A tryptophan sits just ahead of the two cysteines in the WCGPC motif of thiol:disulfide interchange protein DsbE from Sphaerotilaceae, and its broad indole ring is the landmark of this binding site. The binder is a 117-residue nanobody (VHH). Every structure and every effect of a substitution described here is computed, not measured.

The target sequence is: MPIASVPSADGAPVPLHDGKAKVTYVDFWASWCGPCRQSFPWMNRMQAKYGAQGLRIVAVNLDASRADAQAFLKEVPASVSLGFDPKGDSARRVGVRTIPSSVLLGPDGRVLMQHSGFRAEDEADLEARIAAALKTP

The starting nanobody is: QVQLVESGGGLVQSGDSLRLSCTASGRTFSIYSMGWYRQAPGKRRELVADITDDGSTNYADSVKGRFTISRDNTKDTVYLQMNSLKPEDTAVYYCNAPLSEEFRPYWGKGTQVTVSS

The predicted pose of the binder on its target:
């Protein structure tokens, strides 16, 4: 199912077809989700490594309270784009039913990959999928 | 319909140990992770430790080396072994299960841990 937009830091949707990103990695997280902390250092590294190749990472927060999300981020630095979606509509649209979860989107917003959880042993495979998606026209 | 029941809190002296447990009941879904948060008066609820269904753990820096989280998936129970307790550990400890299919937190009612100097 194609996705036309993702949430942004101010809550307004950002179109996926802005002409800059080839691949969008969307991570769904919340402050009350302890294991959600594990992906942020990896995502920061992936944004730095692949950003010039067309990767955009968006970490979409599902907290009802923005203050709770902000407190989490003081402890867990994020250098990726942030989105805020307290109703969880974006997660439901892509069929995510669990957190931590992530999806990889192509330039047309089609879901290329959906991954549940985030474990250290997943890092190499997830990076390989990002790299492969960036090579696809 | 999920209910989280904590136990094991109490009043102890600095340097003592406590073991907390939390059992999930009434659930109809698998639980990816369970964990512990704590809240001292006037402070935000903060992460203490969490554990996934495959045993991966995460700890707050303030408890690393002193606290150990473990899990018995056959009983849907999570444990927090708290060693070398300090007065700063005084708080209400809450069990948490971030249920993946509903995108909402499930919290227990909490168990008080008080550490006297």
């Amino acid at each position: 199912m194609p996705i036309a937009s993702v949430p942004s830091a101010d809550g307004a949707p950002v179109p996926l077809h802005d002409g800059k990103a080839k691949v969008t990695y969307v991570d769904f997280w919340a402050s009350w989700c302890g294991p959600c902390r594990q992906s942020f250092p990896w995502m920061n590294r992936m944004q730095a490594k692949y950003g010039a190749q067309g990767l955009r990472i968006v970490a979409v927060n599902l907290d009802a309270s923005r203050a709770d999300a902000q407190a989490f981020l003081k402890e867990v630095p994020a250098s990726v784009s942030l989105g805020f979606d307290p109703k969880g509509d974006s997660a439901r649209r892509v069929g995510v039913r669990t957190i931590p979860s992530s999806v990889l989107l192509g330039p047309d917003g089609r879901v290329l990959m959906q991954h549940s959880g985030f474990r250290a042993e997943d890092e190499a495979d997830l990076e390989a999928r990002i790299a492969a998606a960036l090579k696809t026209p | 319909q999920v209910q989280l029941v904590e136990s094991g809190g109490g009043l102890v002296q600095s340097g003592d140990s406590l073991r907390l447990s939390c059992t999930a009941s009434g659930r109809t879904f698998s639980i990816y992770s369970m964990g512990w948060y704590r809240q001292a008066p006037g402070k935000r609820r903060e992460l203490v430790a969490d554990i996934t269904d495959d045993g991966s753990t995460n700890y707050a820096d303030s408890v690393k080396g002193r606290f150990t989280i473990s899990r018995d998936n056959t009983k849907d129970t999570v444990y927090l072994q708290m060693n070398s307790l300090k007065p700063e550990d005084t708080a209400v400890y809450y069990c948490n299960a971030p249920l993946s299919e509903e995108f909402r937190p499930y919290w227990g009612k909490g168990t008080q841990v008080t550490v006297s100097s």

Numbering runs sequentially along each chain, with no antibody scheme. Substitutions always refer to the binder, and each design is made from, and compared with, the best design so far.

In the starting model, binder Y37, P98, P105 and W107 gather around target W32. CDR1 and CDR2 cover target G34 and P35, while binder F103 in CDR3 rests on a separate, largely nonpolar patch. Salt bridges reach target D68, R97 and R119.

## Design 1: N58S/F103Y

With N58S/F103Y, predicted affinity decreases relative to the starting design. Binder N58 in CDR2 only grazes target G34, R37 and Q38, whereas F103 lies against target L62, A91, R92, V96 and I99. The variant has no reliable docked structure, so its new contacts are unknown. A tyrosine hydroxyl could be costly to bury among those greasy side chains, though the serine may also contribute.

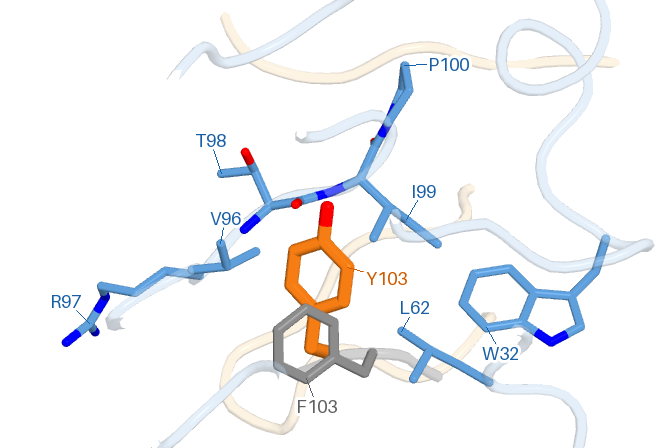
F103Y, overlaid on the earlier pose near target L62, V96 and I99, with the old side chain in gray, the new one in orange and target residues in blue. Throughout, dashed lines are the polar contacts of just the one model drawn; the discussion ignores those that don't recur across predictions.

## Design 2: S100P

The computed verdict on S100P is that it is detrimental. Binder S100 in CDR3 packs against target T98, and with proline there the complex cannot be placed with confidence. Proline removes a backbone NH and restricts the chain, which may keep CDR3 from following this target loop.

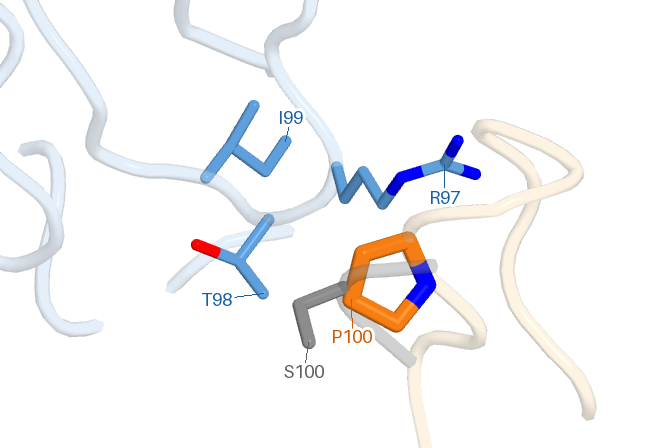
S100P beside target R97, T98 and I99.

## Design 3: S33T/D53N/D54G

For S33T/D53N/D54G, modelled binding deteriorates versus the starting design. Binder S33 in CDR1 touches target P35, and both CDR2 aspartates form salt bridges with target R119, although D54 also sits near the like-charged target E121. No dependable pose emerges. Removing both charges that pair with the arginine is a plausible cause, but the threonine's effect cannot be separated from it.

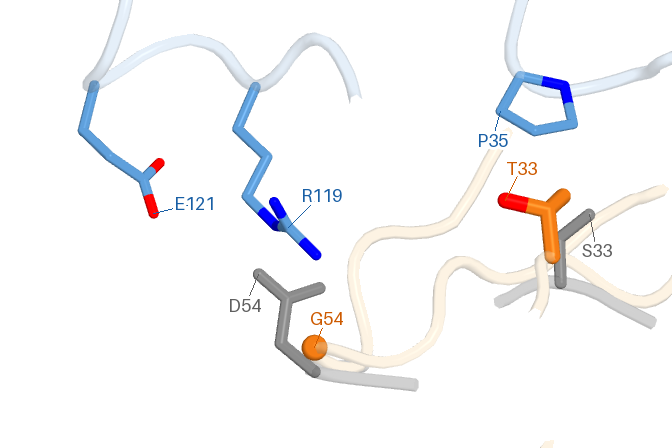
D54G and S33T, superposed on the earlier pose, with target P35, R119 and E121.

## Design 4: Y32E/D50E

In terms of predicted binding, Y32E/D50E is a step backward. Binder Y32 in CDR1 lies on target P35, G117 and R119, and binder D50 in CDR2 lies on target G34 and P35. How the variant docks is uncertain. Glycine and proline offer a carboxylate little compensation for shedding water, so either glutamate could be a poor match. The starting design remains the best so far.

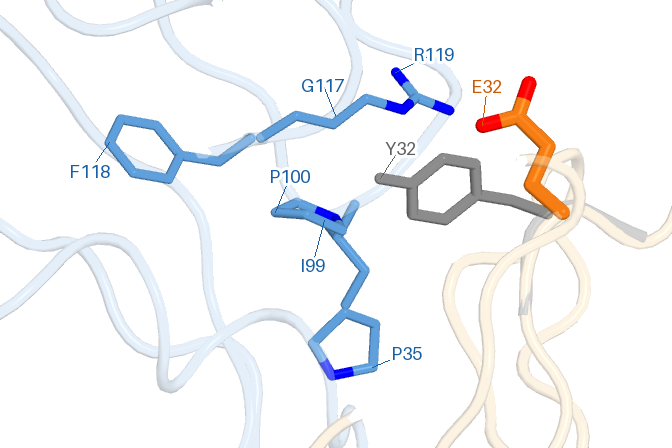
Y32E, laid onto the earlier pose, with target P35, G117 and R119.

## Design 5: D50Y/N58Q/E101G

D50Y/N58Q/E101G is likely beneficial for binding, according to the prediction. Binder Y50 covers target G34 and P35 as the aspartate did, and adds a hydrogen bond to target Q38, which binder Q58 just brushes. In CDR3, the salt bridge from E101 to target R97 gives way to a backbone-to-backbone hydrogen bond between G101 and the same residue. Binder P98 loses contact with target C33, and binder S100 no longer packs on target T98.

An aromatic ring should suit the flat glycine-proline surface better than a charge, and glycine may let CDR3 approach the target backbone. No single substitution can take the credit, and all three carry forward.

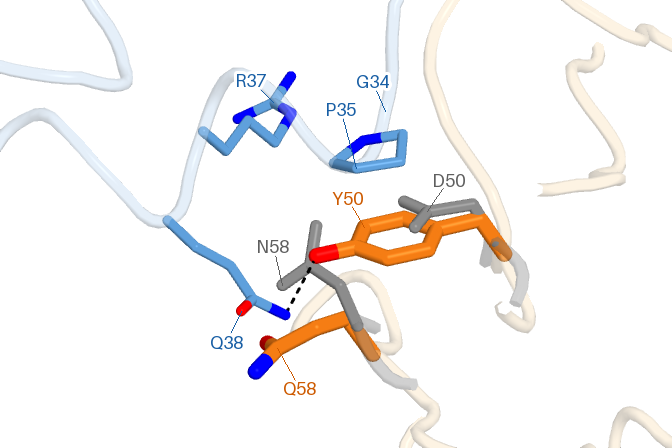
D50Y and N58Q with target G34, P35, R37 and Q38.

## Design 6: S33L

Following S33L, predicted affinity increases greatly over design 5. Binder residue 33 contacts target P35 both before and after, but leucine offers the proline ring a larger nonpolar surface.

Its neighbor also shifts. Binder Y32 leaves target P35 and R119 and gives up a hydrogen bond to the backbone of target F118. It now packs against target T98 and hydrogen-bonds to the backbone of target I99. Binder R44 in the framework gains contact with target A71. The benefit may come from this rearrangement as well as from the leucine's own packing. This becomes the best design so far.

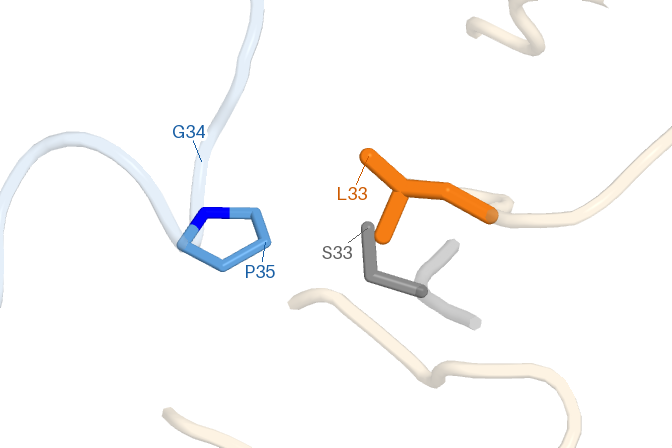
S33L next to target G34 and P35.

## Design 7: D54N/P105K

The prediction for D54N/P105K is strongly detrimental. Binder D54 forms a salt bridge with target R119, and binder P105 in CDR3 sits against target W32. The variant finds no convincing pose. Asparagine cannot supply the charge, and lysine puts a long, charged chain where a compact ring fitted. Either could be responsible.

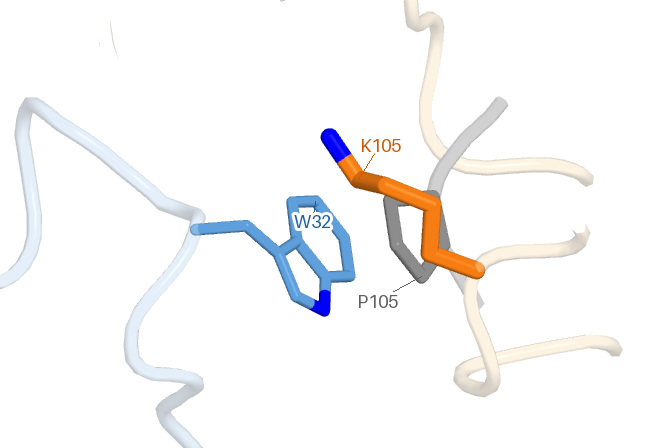
P105K beside target W32.

## Design 8: Y50N/G101T

With Y50N/G101T, computed binding deteriorates sharply versus design 6, and the docking becomes unreliable. Asparagine lacks the ring that covers target G34 and P35, and probably the reach to hydrogen-bond with target Q38. Threonine adds a branched side chain where binder G101 meets the backbone of target R97. Both positions changed in design 5 too, so their separate contributions remain unresolved.

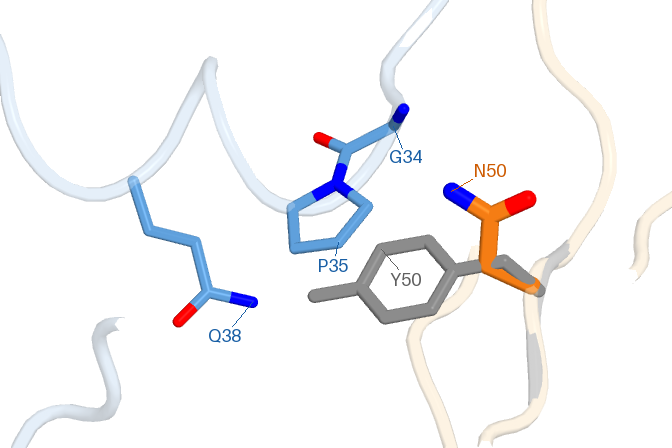
Y50N, placed on the earlier pose, with target G34, P35 and Q38.

## Design 9: N96A/P98T/L99M

For modelled binding, N96A/P98T/L99M is a long step backward. Of these CDR3 residues, P98 packs against target W32, while N96 only skims that tryptophan and L99 only skims target R97. There is no trustworthy structure of the new complex. Proline both stiffens a loop and fits well against an indole, so its loss is a reasonable suspect, though not an isolated one.

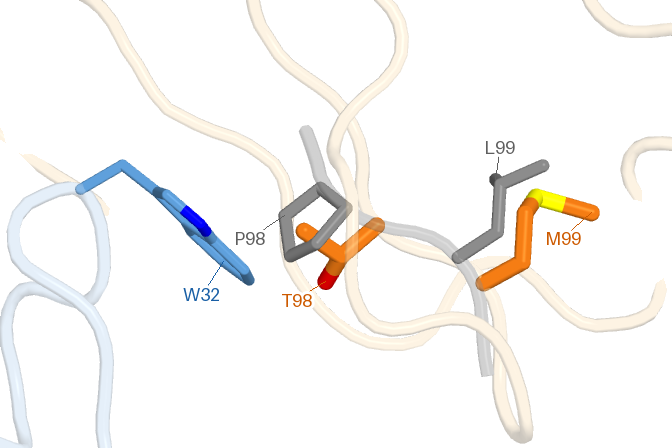
P98T and L99M shown with target W32.

## Design 10: R104F/P105A

R104F/P105A is expected to benefit binding relative to design 6. Binder F104 has only a glancing contact with target W32, as the arginine did, and A105 packs on the indole as the proline did. The new contacts appear elsewhere: binder N96 hydrogen-bonds to the backbone of target W32, and binder F103 also reaches target G88. This suggests that CDR3 settles differently, perhaps because the proline's constraint is lifted. Both substitutions carry forward into the new best design so far.

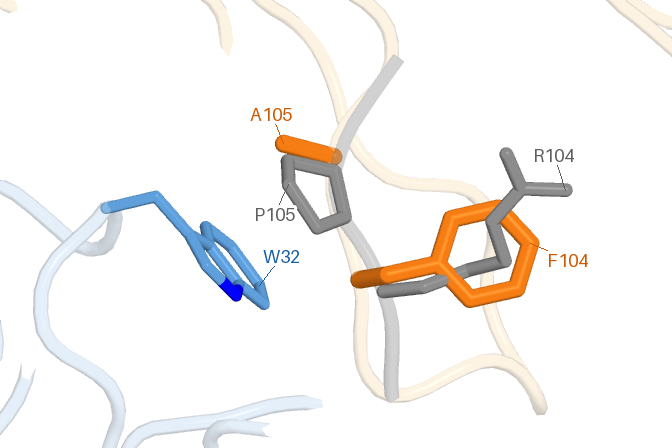
P105A and R104F with target W32.

## Design 11: Y32R

Predicted affinity decreases steeply with Y32R, compared with design 10. Binder Y32 packs against target T98 and hydrogen-bonds to the backbone of target I99, while the arginine variant has no settled pose. Arginine can donate hydrogen bonds, but it is flexible and brings positive charge to a site that already carries target R97 and R119.

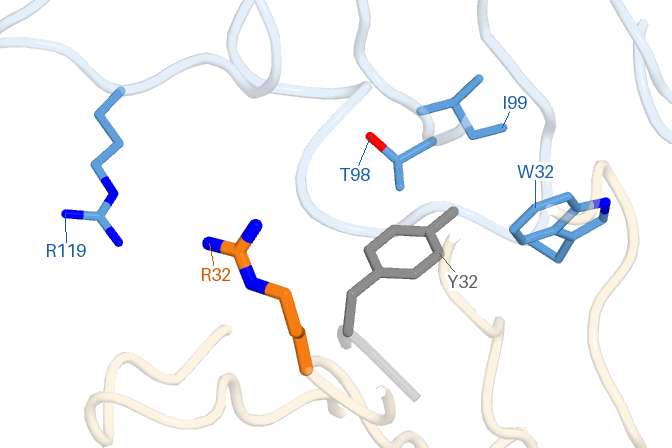
Y32R among target W32, T98, I99 and R119.

## Design 12: Y32V

The computed verdict on Y32V is heavily detrimental, again without a credible docked structure. Valine is uncharged, but it is short and has no hydroxyl to offer the backbone of target I99. Taken with the arginine and the earlier glutamate, this suggests that the position needs tyrosine's combination of ring, length and polar tip.

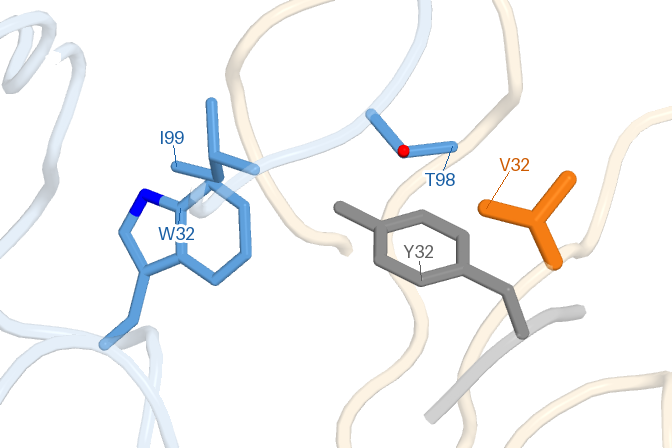
Y32V near target W32, T98 and I99.

## Design 13: N96M

With N96M, predicted binding holds about steady versus design 10. Binder N96 hydrogen-bonds to the backbone of target W32, whereas M96 packs against that residue. Binder L47 in the framework also loses its contact with target G34. Nonpolar packing appears to compensate roughly for what is lost. The substitution is not carried forward.

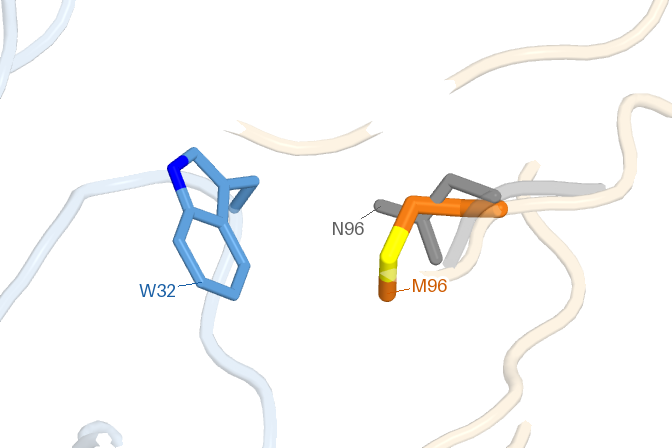
N96M beside target W32.

## Design 14: L33R

In terms of expected binding, L33R is a major step backward. Binder L33 rests on target P35, and with arginine the binder's placement is uncertain. The proline ring offers no partner for a charged group. Since leucine is also predicted to do far better than serine, nonpolar bulk seems to matter here more than size alone.

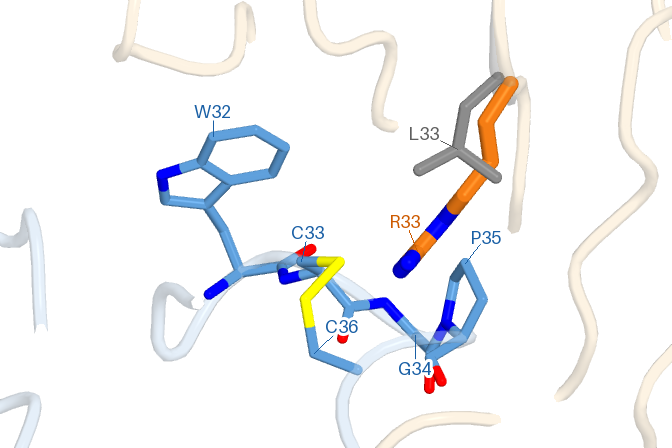
L33R, overlaid on the earlier pose, with target W32, C33, G34, P35 and C36.

## Design 15: S100T/G101R

S100T/G101R is predicted to be very detrimental to binding. Binder S100 lightly touches target R97 and T98, and G101 makes the backbone hydrogen bond to target R97. The variant cannot be docked reliably. An arginine could repel target R97, and added bulk at either position could disturb the close backbone approach.

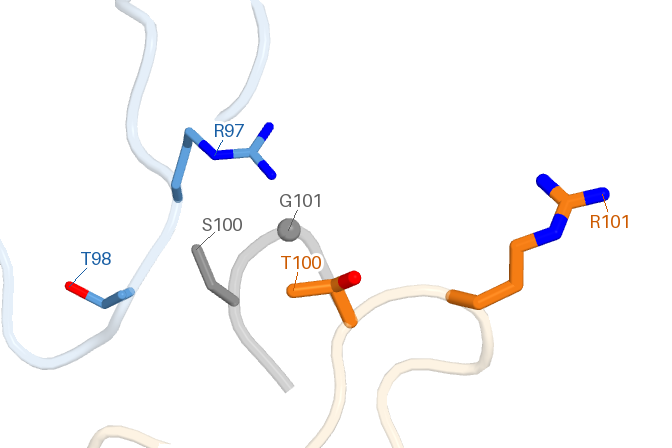
S100T and G101R, superposed on the earlier pose, with target R97 and T98.

## Design 16: A105W

With A105W, computed affinity decreases markedly from design 10. Binder A105 sits directly against target W32, and the tryptophan variant yields no firm pose. Pairing two indoles might look attractive, but there is probably no room. Compact proline and alanine both fit here, while the designs with lysine or tryptophan fare far worse.

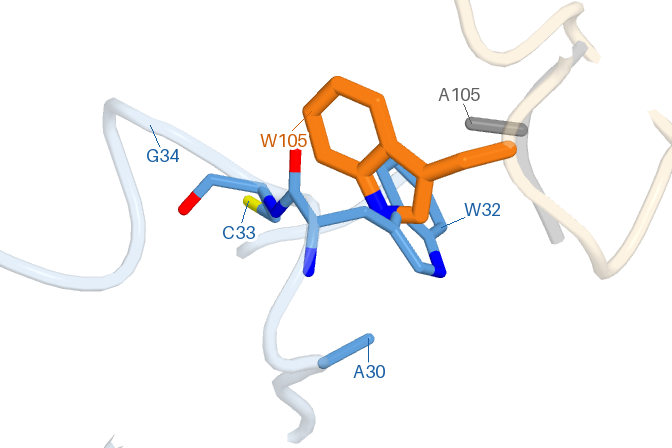
A105W with target A30, W32, C33 and G34.

## The overall best design

Design 10 is the overall best, carrying S33L/D50Y/N58Q/E101G/R104F/P105A. Its interface is modelled with confidence, and it is predicted to bind far better than the starting nanobody.

Its sequence is: QVQLVESGGGLVQSGDSLRLSCTASGRTFSIYLMGWYRQAPGKRRELVAYITDDGSTQYADSVKGRFTISRDNTKDTVYLQMNSLKPEDTAVYYCNAPLSGEFFAYWGKGTQVTVSS

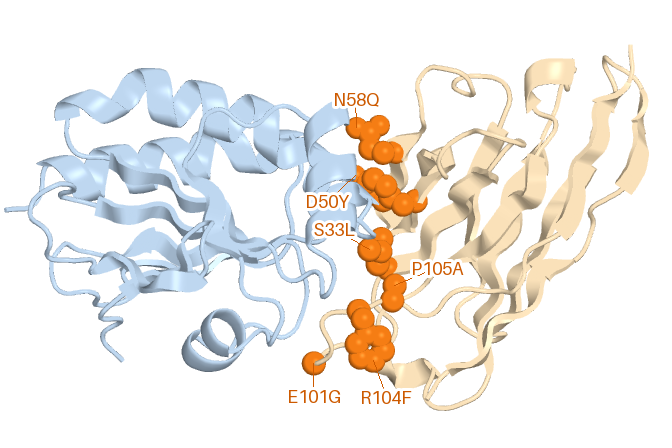
The final complex, with the target in pale blue, the binder in pale orange and side chains that differ from the start as orange spheres.

## What this target wants

The predictions favor close, mostly nonpolar packing over the WCGPC motif. Target P35 is best covered by leucine at binder position 33, with binder Y50 alongside over target G34 and P35. Target W32 suits compact neighbors, binder P98 and A105, with binder Y37 and N96 hydrogen-bonding to its backbone. Methionine serves about equally well at binder position 96.

Along the target loop from V96 to I99, the models favor tyrosine at binder position 32, and serine and glycine at binder positions 100 and 101. Binder F103 covers the patch around target L62, V96 and I99, and binder D54 pairs with target R119. The support for tyrosine at 32, leucine at 33 and a small residue at 105 comes from single substitutions, whereas the preferences at 50, 54, 98, 101 and 103 rest on combined ones and are less certain.

The predictions argue against arginine at binder positions 32 and 33, valine at 32, proline at 100 and bulk at 105. More tentatively, they also disfavor larger residues at 101 and losing the negative charge that faces target R119.